# An antibody Fv against a Streptomyces DUF2171 protein

## The starting interface

The starting design is an antibody Fv set against the strands and adjoining loops of a DUF2171 domain-containing protein from Streptomyces. All structures and binding effects here are computed, and none is measured. Numbering runs sequentially along each chain.

Target sequence: MAAEQPTMLSHGKLPWPRETLVIDTVSERTGHLVGVIEERTKEGGKVVSRQAFMRPEGGGIEWDVPLERIKRVTEADKA

Starting design: VH: EVKLVESGGGLVQPGGSLKLSCATSGFTFSDFNMYWVRQNSEKRLEWVAFIRNDGSKKFYADIVKGRFTISRDNAKNTLYLQMSRLKSEDTAMYYCTRSVPSGSSGGIIFGNFYDWGQGTLVTVSA VL: DIQMTQTTSSLSASLGDRVTISCRASQDVGYFVNWYQQKPDGTVKLLIFYADILESGVPSRFSGSGSGTDYSLTISNLEQEDIATYFCQQAVSKTVTFGGGTKLEIL

This is the structural model for those sequences.
């Protein structure tokens, strides 16, 4: 078994403006996008993960999911 | 109501040991990552240790690595900090803090300290 | 590690004033900045997270702003209960760090 490479965290680019309403396509939970945290290997700078952070509608403690799981909630999605 | 109550602080000589406890109530303890944060005599806040909600990951500030051990008992809703080989610079008010629920990342991702206890004072003096 | 600097350690103001407390990060932290209030009795509360989002129950006279390396906390219409020390904190790196604090006193 190969050992896990050391990693570092940094902020990542948001795919939409902060506070955009998004949905986690797996859990179907909605929330407002507040940030992205990116994990990269220390050697080579390879992206290991990108996590999107959302806060619940109405406030409360945020949660995160892989960035690729979230989609922007549109007018059509609410219909 | 979220409550975090630290205990176990006191006066100890250099090289000594102490074990701090943080009794929690008002939330599902096993869902949340937890931290210890301390405030020294110069009023500076310093992160000390992190433990994942299930206890599977632990991280420490460099200045306490090898001397401090964070742990939790989810059945008792209690967070612990075992401190050994204490030094004068470990003198501080130690706070228990509740952070975010664990995400899918599996590691320390984000240090938002939503709730703080009242603190317990540790004094290391000859 | 990311250093967080609050150059003003102490600040005096009058009731009703507007005050601004500054915080500078040693590198770009991408809005991952939190603000905490520590009352004289030692009680600590989260006020603002992600630079400008108010925690639930925090009065609207508190606001946060900034980007990149420069962030601030503004308190409008200062009230007696706002006597406290205010700390910024970066929430990006695995090594969480705080500013040195700004103590607010009311004349």
């Amino acid at each position: 078994m190969a050992a896990e490479q050391p990693t570092m965290l940094s902020h990542g680019k948001l795919p939409w403006p902060r506070e955009t309403l998004v949905i986690d396509t797996v859990s179907e939970r909605t929330g407002h996008l507040v940030g992205v945290i990116e994990e990269r290997t220390k050697e080579g700078g390879k992206v290991v993960s990108r996590q999107a952070f959302m806060r619940p509608e109405g406030g409360g403690i945020e949660w995160d999911v892989p960035l690729e799981r979230i989609k922007r909630v549109t007018e059509a999605d609410k219909a | 109501e979220v409550k975090l109550v630290e205990s176990g602080g006191g006066l100890v000589q250099p090289g000594g040991s102490l074990k701090l406890s943080c009794a929690t109530s008002g939330f599902t303890f096993s869902d949340f990552n937890m931290y210890w944060v301390r405030q020294n005599s110069e009023k500076r806040l310093e992160w000390v240790a992190f433990i994942r909600n299930d206890g599977s990951k632990k991280f420490y500030a460099d200045i306490v690595k090898g001397r401090f051990t964070i742990s939790r008992d989810n059945a008792k809703n209690t967070l612990y900090l075992q401190m050994s080989r204490l030094k004068s610079e470990d003198t501080a008010m130690y706070y228990c803090t509740r952070s975010v629920p664990s995400g899918s990342s599996g590691g320390i991702i984000f240090g938002n300290f939503y709730d703080w206890g009242q603190g317990t004072l540790v004094t290391v003096s000859a | 590690d990311i250093q967080m600097t609050q150059t003003t350690s102490s600040l005096s103001a009058s009731l009703g004033d507007r005050v601004t407390i500054s915080c500078r990060a040693s590198q770009d932290v991408g809005y991952f900045v939190n603000w905490y209030q520590q009352k004289p009795d030692g009680t600590v509360k989260l006020l603002i997270f992600y630079a400008d989002i108010l925690e639930s129950g925090v009065p609207s006279r508190f606001s946060g702003s900034g980007s990149g390396t420069d962030y601030s906390l503004t308190i409008s219409n200062l009230e007696q209960e706002d006597i406290a020390t205010y700390f910024c904190q970066q929430a990006v790196s695995k090594t969480v760090t705080f500013g040195g604090g700004t103590k607010l006193e009311i004349l």

The heavy chain works mainly through CDR-H3, which gathers around target I61 and E62 and reaches Q51 and F53. The light chain covers target H11 and the V34 to I37 strand, with further contacts at R18, R55, T7, L9 and S10. Each design is made from the current lead, initially this Fv, and compared with it.

## Polar contacts at target Q51, R18 and E62

The first design combines heavy-chain S104A with light-chain G30S and D52G. In the lead, S104 hydrogen-bonds to target Q51, G30 grazes target H11, and D52 forms a salt bridge with target R18. The predicted affinity of this variant comes out behind, and the swaps are dropped. No reliable pose emerges. Removing a hydroxyl and a carboxylate plausibly costs both polar links, but this design cannot apportion blame among the swaps.

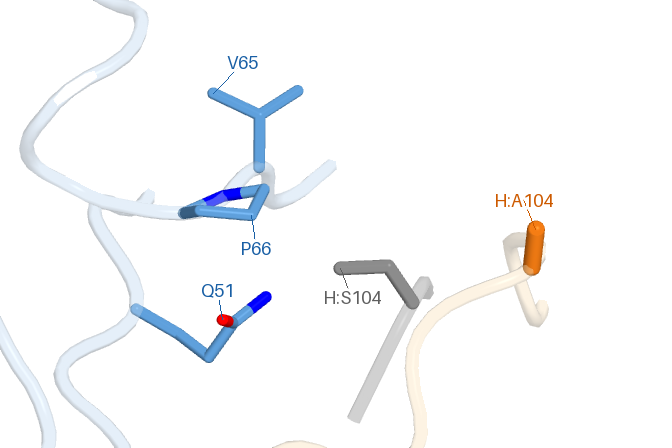
Heavy-chain S104A is overlaid on the earlier pose near target Q51, V65 and P66, with the old side chain gray, the new one orange and target residues blue. Here and below, any dashes link polar atoms that lie close in one sampled model; the discussion ignores those that don't recur across predictions.

Next come heavy-chain G103K, I108F and Y114V, all in CDR-H3. G103 only brushes target D64, as I108 does target L9, while Y114 lies against target I61 and E62 and hydrogen-bonds to E62. With these swaps, predicted binding weakens, so the lead stands. The model cannot place the variant with confidence. Valine lacks tyrosine's reach and hydroxyl, and the two larger side chains may crowd the loop; any of these could be responsible.

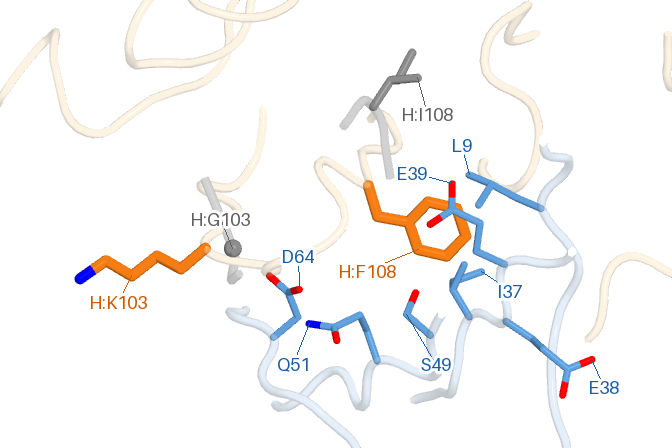
Heavy-chain I108F and G103K are overlaid on the earlier pose among target L9, I37, E38, E39, S49, Q51 and D64.

## Around target H11, L9 and R18

Light-chain G30R puts a long, charged side chain on a CDR-L1 glycine that scarcely meets target H11. It would seem that the swap leaves predicted affinity lower, and it is set aside. The pose becomes uncertain. Glycine may matter here for its small size or its backbone freedom, neither of which shows up as a contact.

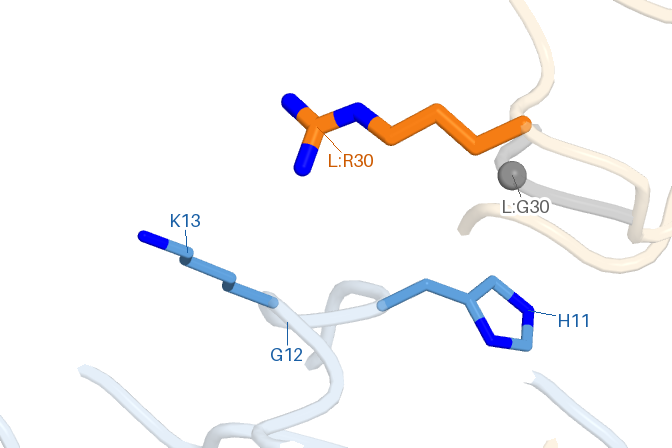
Light-chain G30R is shown with target H11, G12 and K13.

Light-chain F32E replaces a ring that rests on target H11, G35, V36 and I37. Predicted affinity goes down, and the phenylalanine stays. The variant has no dependable pose, but the chemistry suggests a reason: this largely nonpolar patch suits a broad aromatic face, whereas a carboxylate would shed water there with little in return.

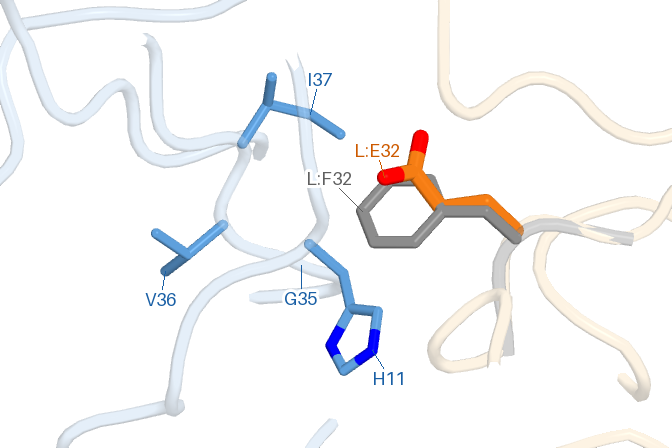
Light-chain F32E is overlaid on the earlier pose against target H11, G35, V36 and I37.

Consider heavy-chain I108V, which trims a residue in faint contact with target L9. The swap makes no real difference to predicted binding and is not kept. Valine has no persistent contact with the target, and the isoleucine probably had little to lose in this pose.

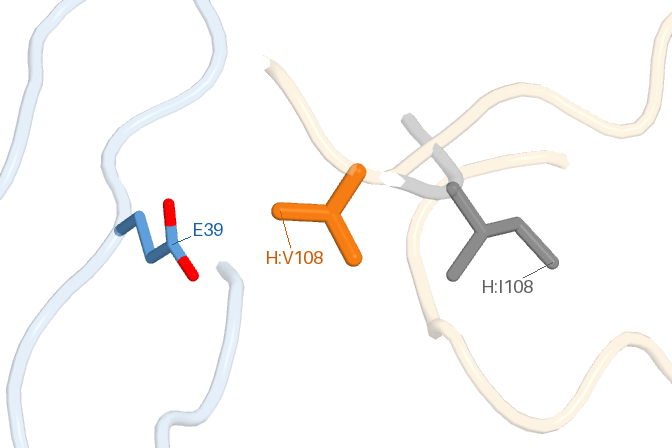
Heavy-chain I108V is shown with target E39.

Light-chain D52R reverses the charge of the CDR-L2 residue paired with target R18. The modelled affinity of the variant falls behind that of the current lead, so the aspartate remains. No convincing placement is found. An arginine facing R18 would trade attraction for repulsion, and the need for an acid here would also fit the earlier design containing D52G.

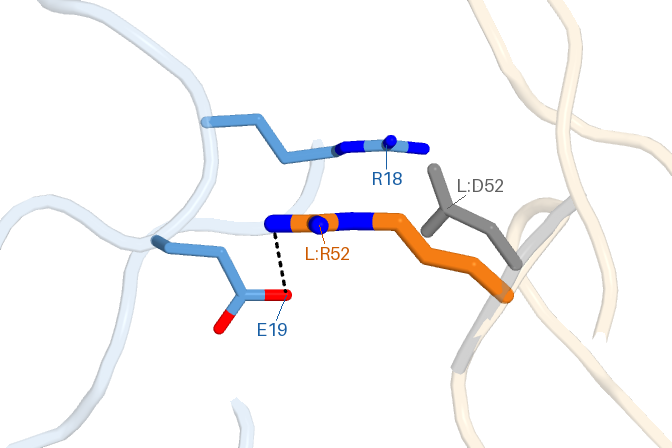
Light-chain D52R is shown with target R18 and E19.

## CDR-H3 and CDR-L1

Heavy-chain G103N, S104N and Y114N arrive together. They replace the glycine that skims target D64, the serine bonded to target Q51 and the tyrosine on target I61 and E62. With these asparagines, computed binding weakens, and none is retained. The model settles on no clear pose. Asparagine can hydrogen-bond, but it is bulkier than glycine or serine and much shorter than tyrosine, so the geometry may be unsuitable at any of these sites.

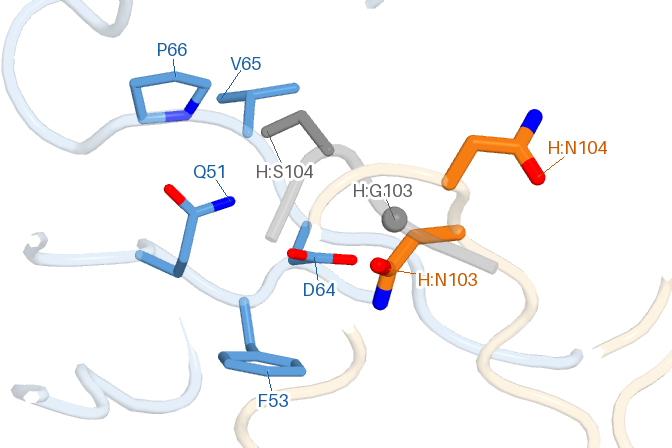
Heavy-chain S104N and G103N are overlaid on the earlier pose near target Q51, F53, D64, V65 and P66.

Light-chain V29L enlarges a residue at the fringe of target H11. It appears to leave predicted affinity where it was, and the lead is unchanged. Leucine meets H11 just as lightly. Elsewhere, light-chain V92 gains contact with target L9 while light-chain I53 loses target V34, small shifts that may cancel.

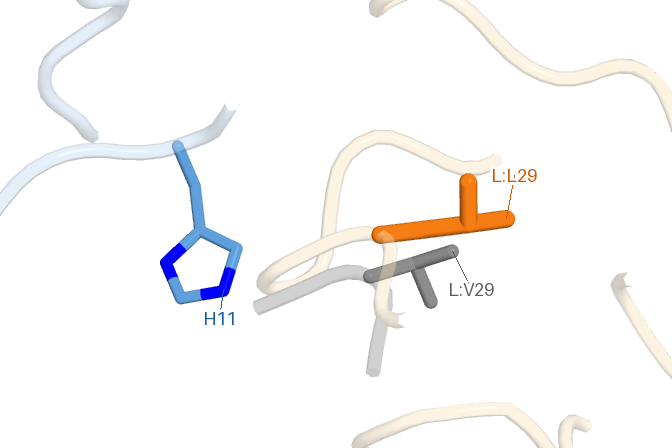
Light-chain V29L is shown beside target H11.

Heavy-chain V100H alters a CDR-H3 residue that sits against target I61 and E62. Predicted affinity is flat, so valine stays. Histidine only grazes target F53 and E62, but light-chain F49 now reaches E62, perhaps making up for the looser packing.

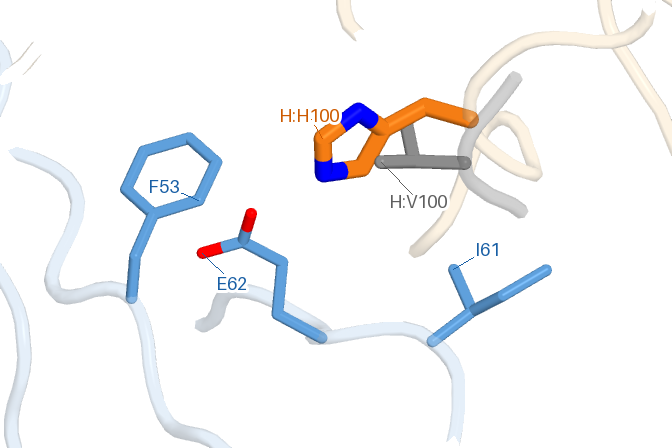
Heavy-chain V100H is shown with target F53, I61 and E62.

Now take light-chain G30S alone, again at the glycine bordering target H11. It hurts predicted binding and is discarded. The pose is once more unresolved. Since serine and arginine both fare poorly, the likely need is for glycine itself, perhaps to shape the loop. This swap could also account for the first design's result, which leaves the cost of heavy-chain S104A and light-chain D52G unknown.

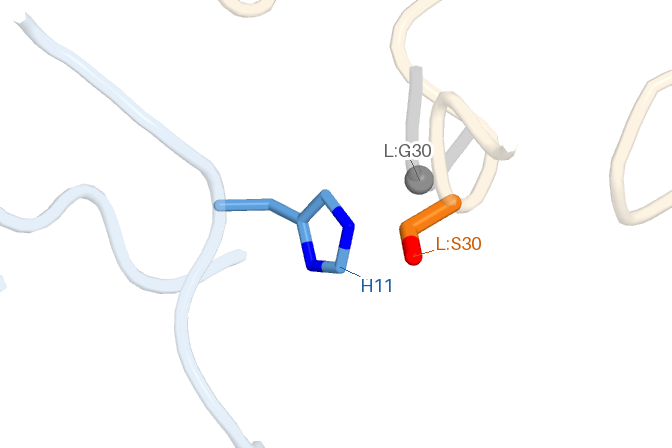
Light-chain G30S is shown beside target H11.

## Target F53 and the edge at T7

Heavy-chain F110L exchanges a ring that lies on target F53 and E62 for a smaller, branched side chain. Its predicted affinity comes out ahead, and this design becomes the current lead. Leucine keeps the F53 contact and lets go of E62, while light-chain I53 loses target V34. The contacts alone do not explain the gain; leucine may simply fit more easily beside the target's ring.

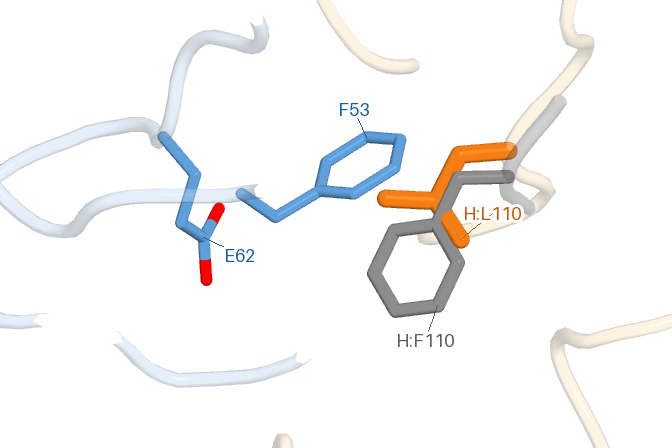
Heavy-chain F110L is shown with target F53 and E62.

Light-chain K94M changes a CDR-L3 lysine that hydrogen-bonds to target T7 and leans on target L9. With methionine, modelled binding weakens, so lysine is retained. The hydrogen bond is gone and L9 is only just within reach. Although similar in length, methionine lacks the amino group that probably holds the side chain against this edge.

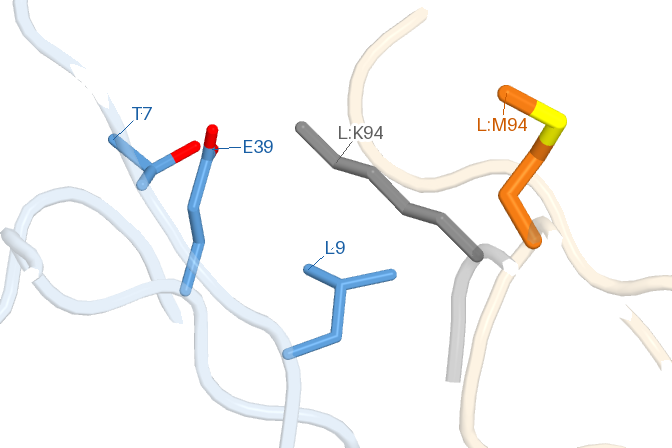
Light-chain K94M is shown with target T7, L9 and E39.

## Target E39, the I61 loop and R55

Heavy-chain G107T adds a side chain at a CDR-H3 position with no lasting target contact. It would seem to leave predicted affinity higher, and it joins F110L in the lead. Threonine hydrogen-bonds to target E39. Neighbouring heavy-chain I108 now packs against target E39 and S49, and heavy-chain S105 against target Q51. A hydroxyl suits the carboxylate, and the branched residue may also steady the loop so that its neighbours settle onto the strands.

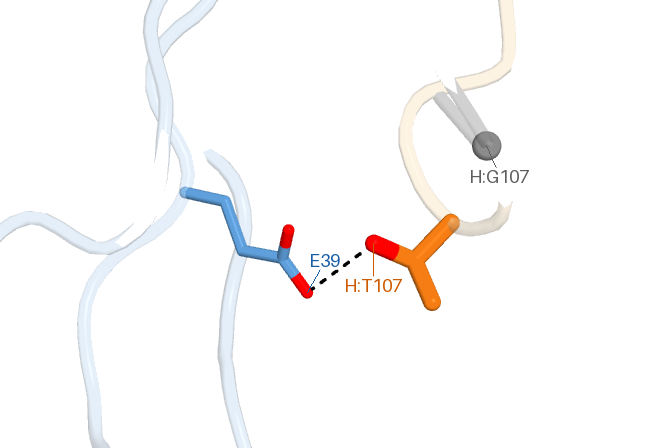
Heavy-chain G107T is shown with target E39.

Heavy-chain P101R replaces a proline that, in the current lead, only brushes target I61, E62 and D64. Predicted affinity goes up, and the swap is carried forward. Arginine lies along target I61, E62 and W63 and hydrogen-bonds to the I61 backbone, while its own backbone bonds with that of E62. Heavy-chain I108 also gains target E38, and light-chain V92 gains target I37. No salt bridge appears, so the benefit probably comes from reach and backbone pairing, helped by an amide hydrogen that proline lacks.

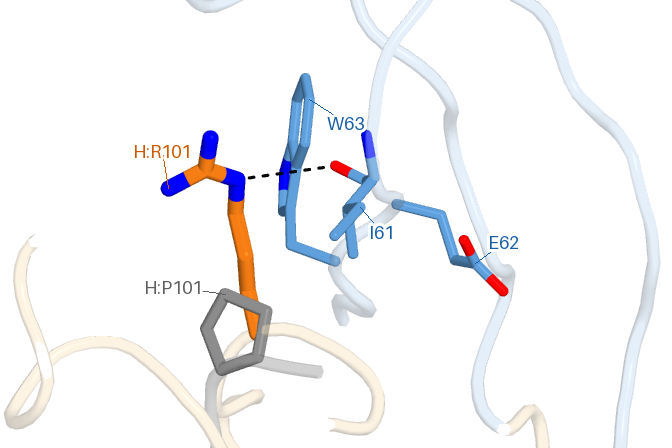
Heavy-chain P101R is shown with target I61, E62 and W63.

Then there is heavy-chain V100T together with light-chain F49S and V92P. In the lead, V100 rests on target E62, the framework residue F49 on target R55, and V92 on target S10, H11 and I37. The combination helps predicted binding, and all of it is kept. T100 still packs against E62, and P92 holds only S10. S49 hydrogen-bonds to R55, which also gains a hydrogen bond from heavy-chain Y114 and a salt bridge with light-chain E55. Removing the ring may let polar partners gather around the arginine, though no single swap can be credited.

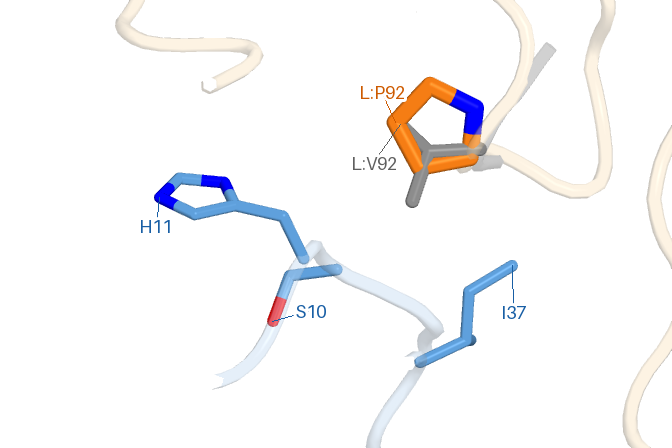
Light-chain V92P is shown with target S10, H11 and I37.

## What this target wants

The best design carries heavy-chain V100T, P101R, G107T and F110L with light-chain F49S and V92P. Its predicted binding is far better than that of the start, and its interface is modelled with confidence.

Final design: VH: EVKLVESGGGLVQPGGSLKLSCATSGFTFSDFNMYWVRQNSEKRLEWVAFIRNDGSKKFYADIVKGRFTISRDNAKNTLYLQMSRLKSEDTAMYYCTRSTRSGSSGTIILGNFYDWGQGTLVTVSA VL: DIQMTQTTSSLSASLGDRVTISCRASQDVGYFVNWYQQKPDGTVKLLISYADILESGVPSRFSGSGSGTDYSLTISNLEQEDIATYFCQQAPSKTVTFGGGTKLEIL

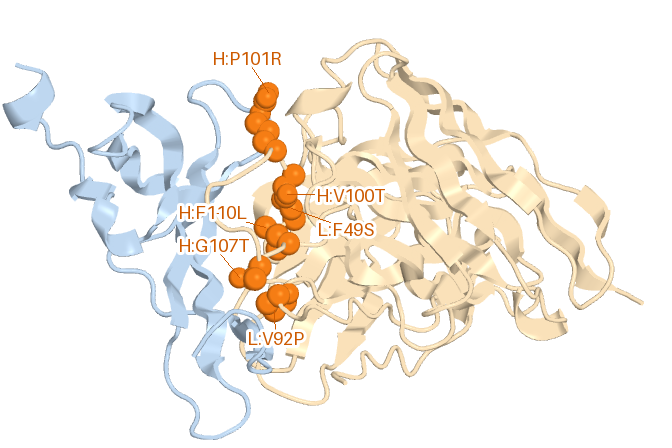
The whole final complex is shown with the target pale blue, the binder pale orange and side chains that differ from the start as orange spheres.

The predictions favor a CDR-H3 that follows the target backbone from I61 to D64. On the heavy chain, that means a long arginine at 101, a small hydroxyl-bearing residue at 107 for target E39, and leucine over phenylalanine at 110 against target F53. Heavy-chain G103, S104 and Y114 all hydrogen-bond to the target in the final model and seem worth keeping, although they were changed only in groups.

On the light chain, the predictions favor glycine at 30, an aromatic ring at 32 over target H11 and G35 to I37, an acid at 52 facing target R18, and lysine at 94 beside target L9. Polar partners around target R55, including light-chain S49, also look favorable, on the evidence of a combined design. They argue against adding a side chain at light-chain 30, putting an acid on the nonpolar strand patch, facing target R18 with a positive charge, or stripping the polar tip from light-chain K94.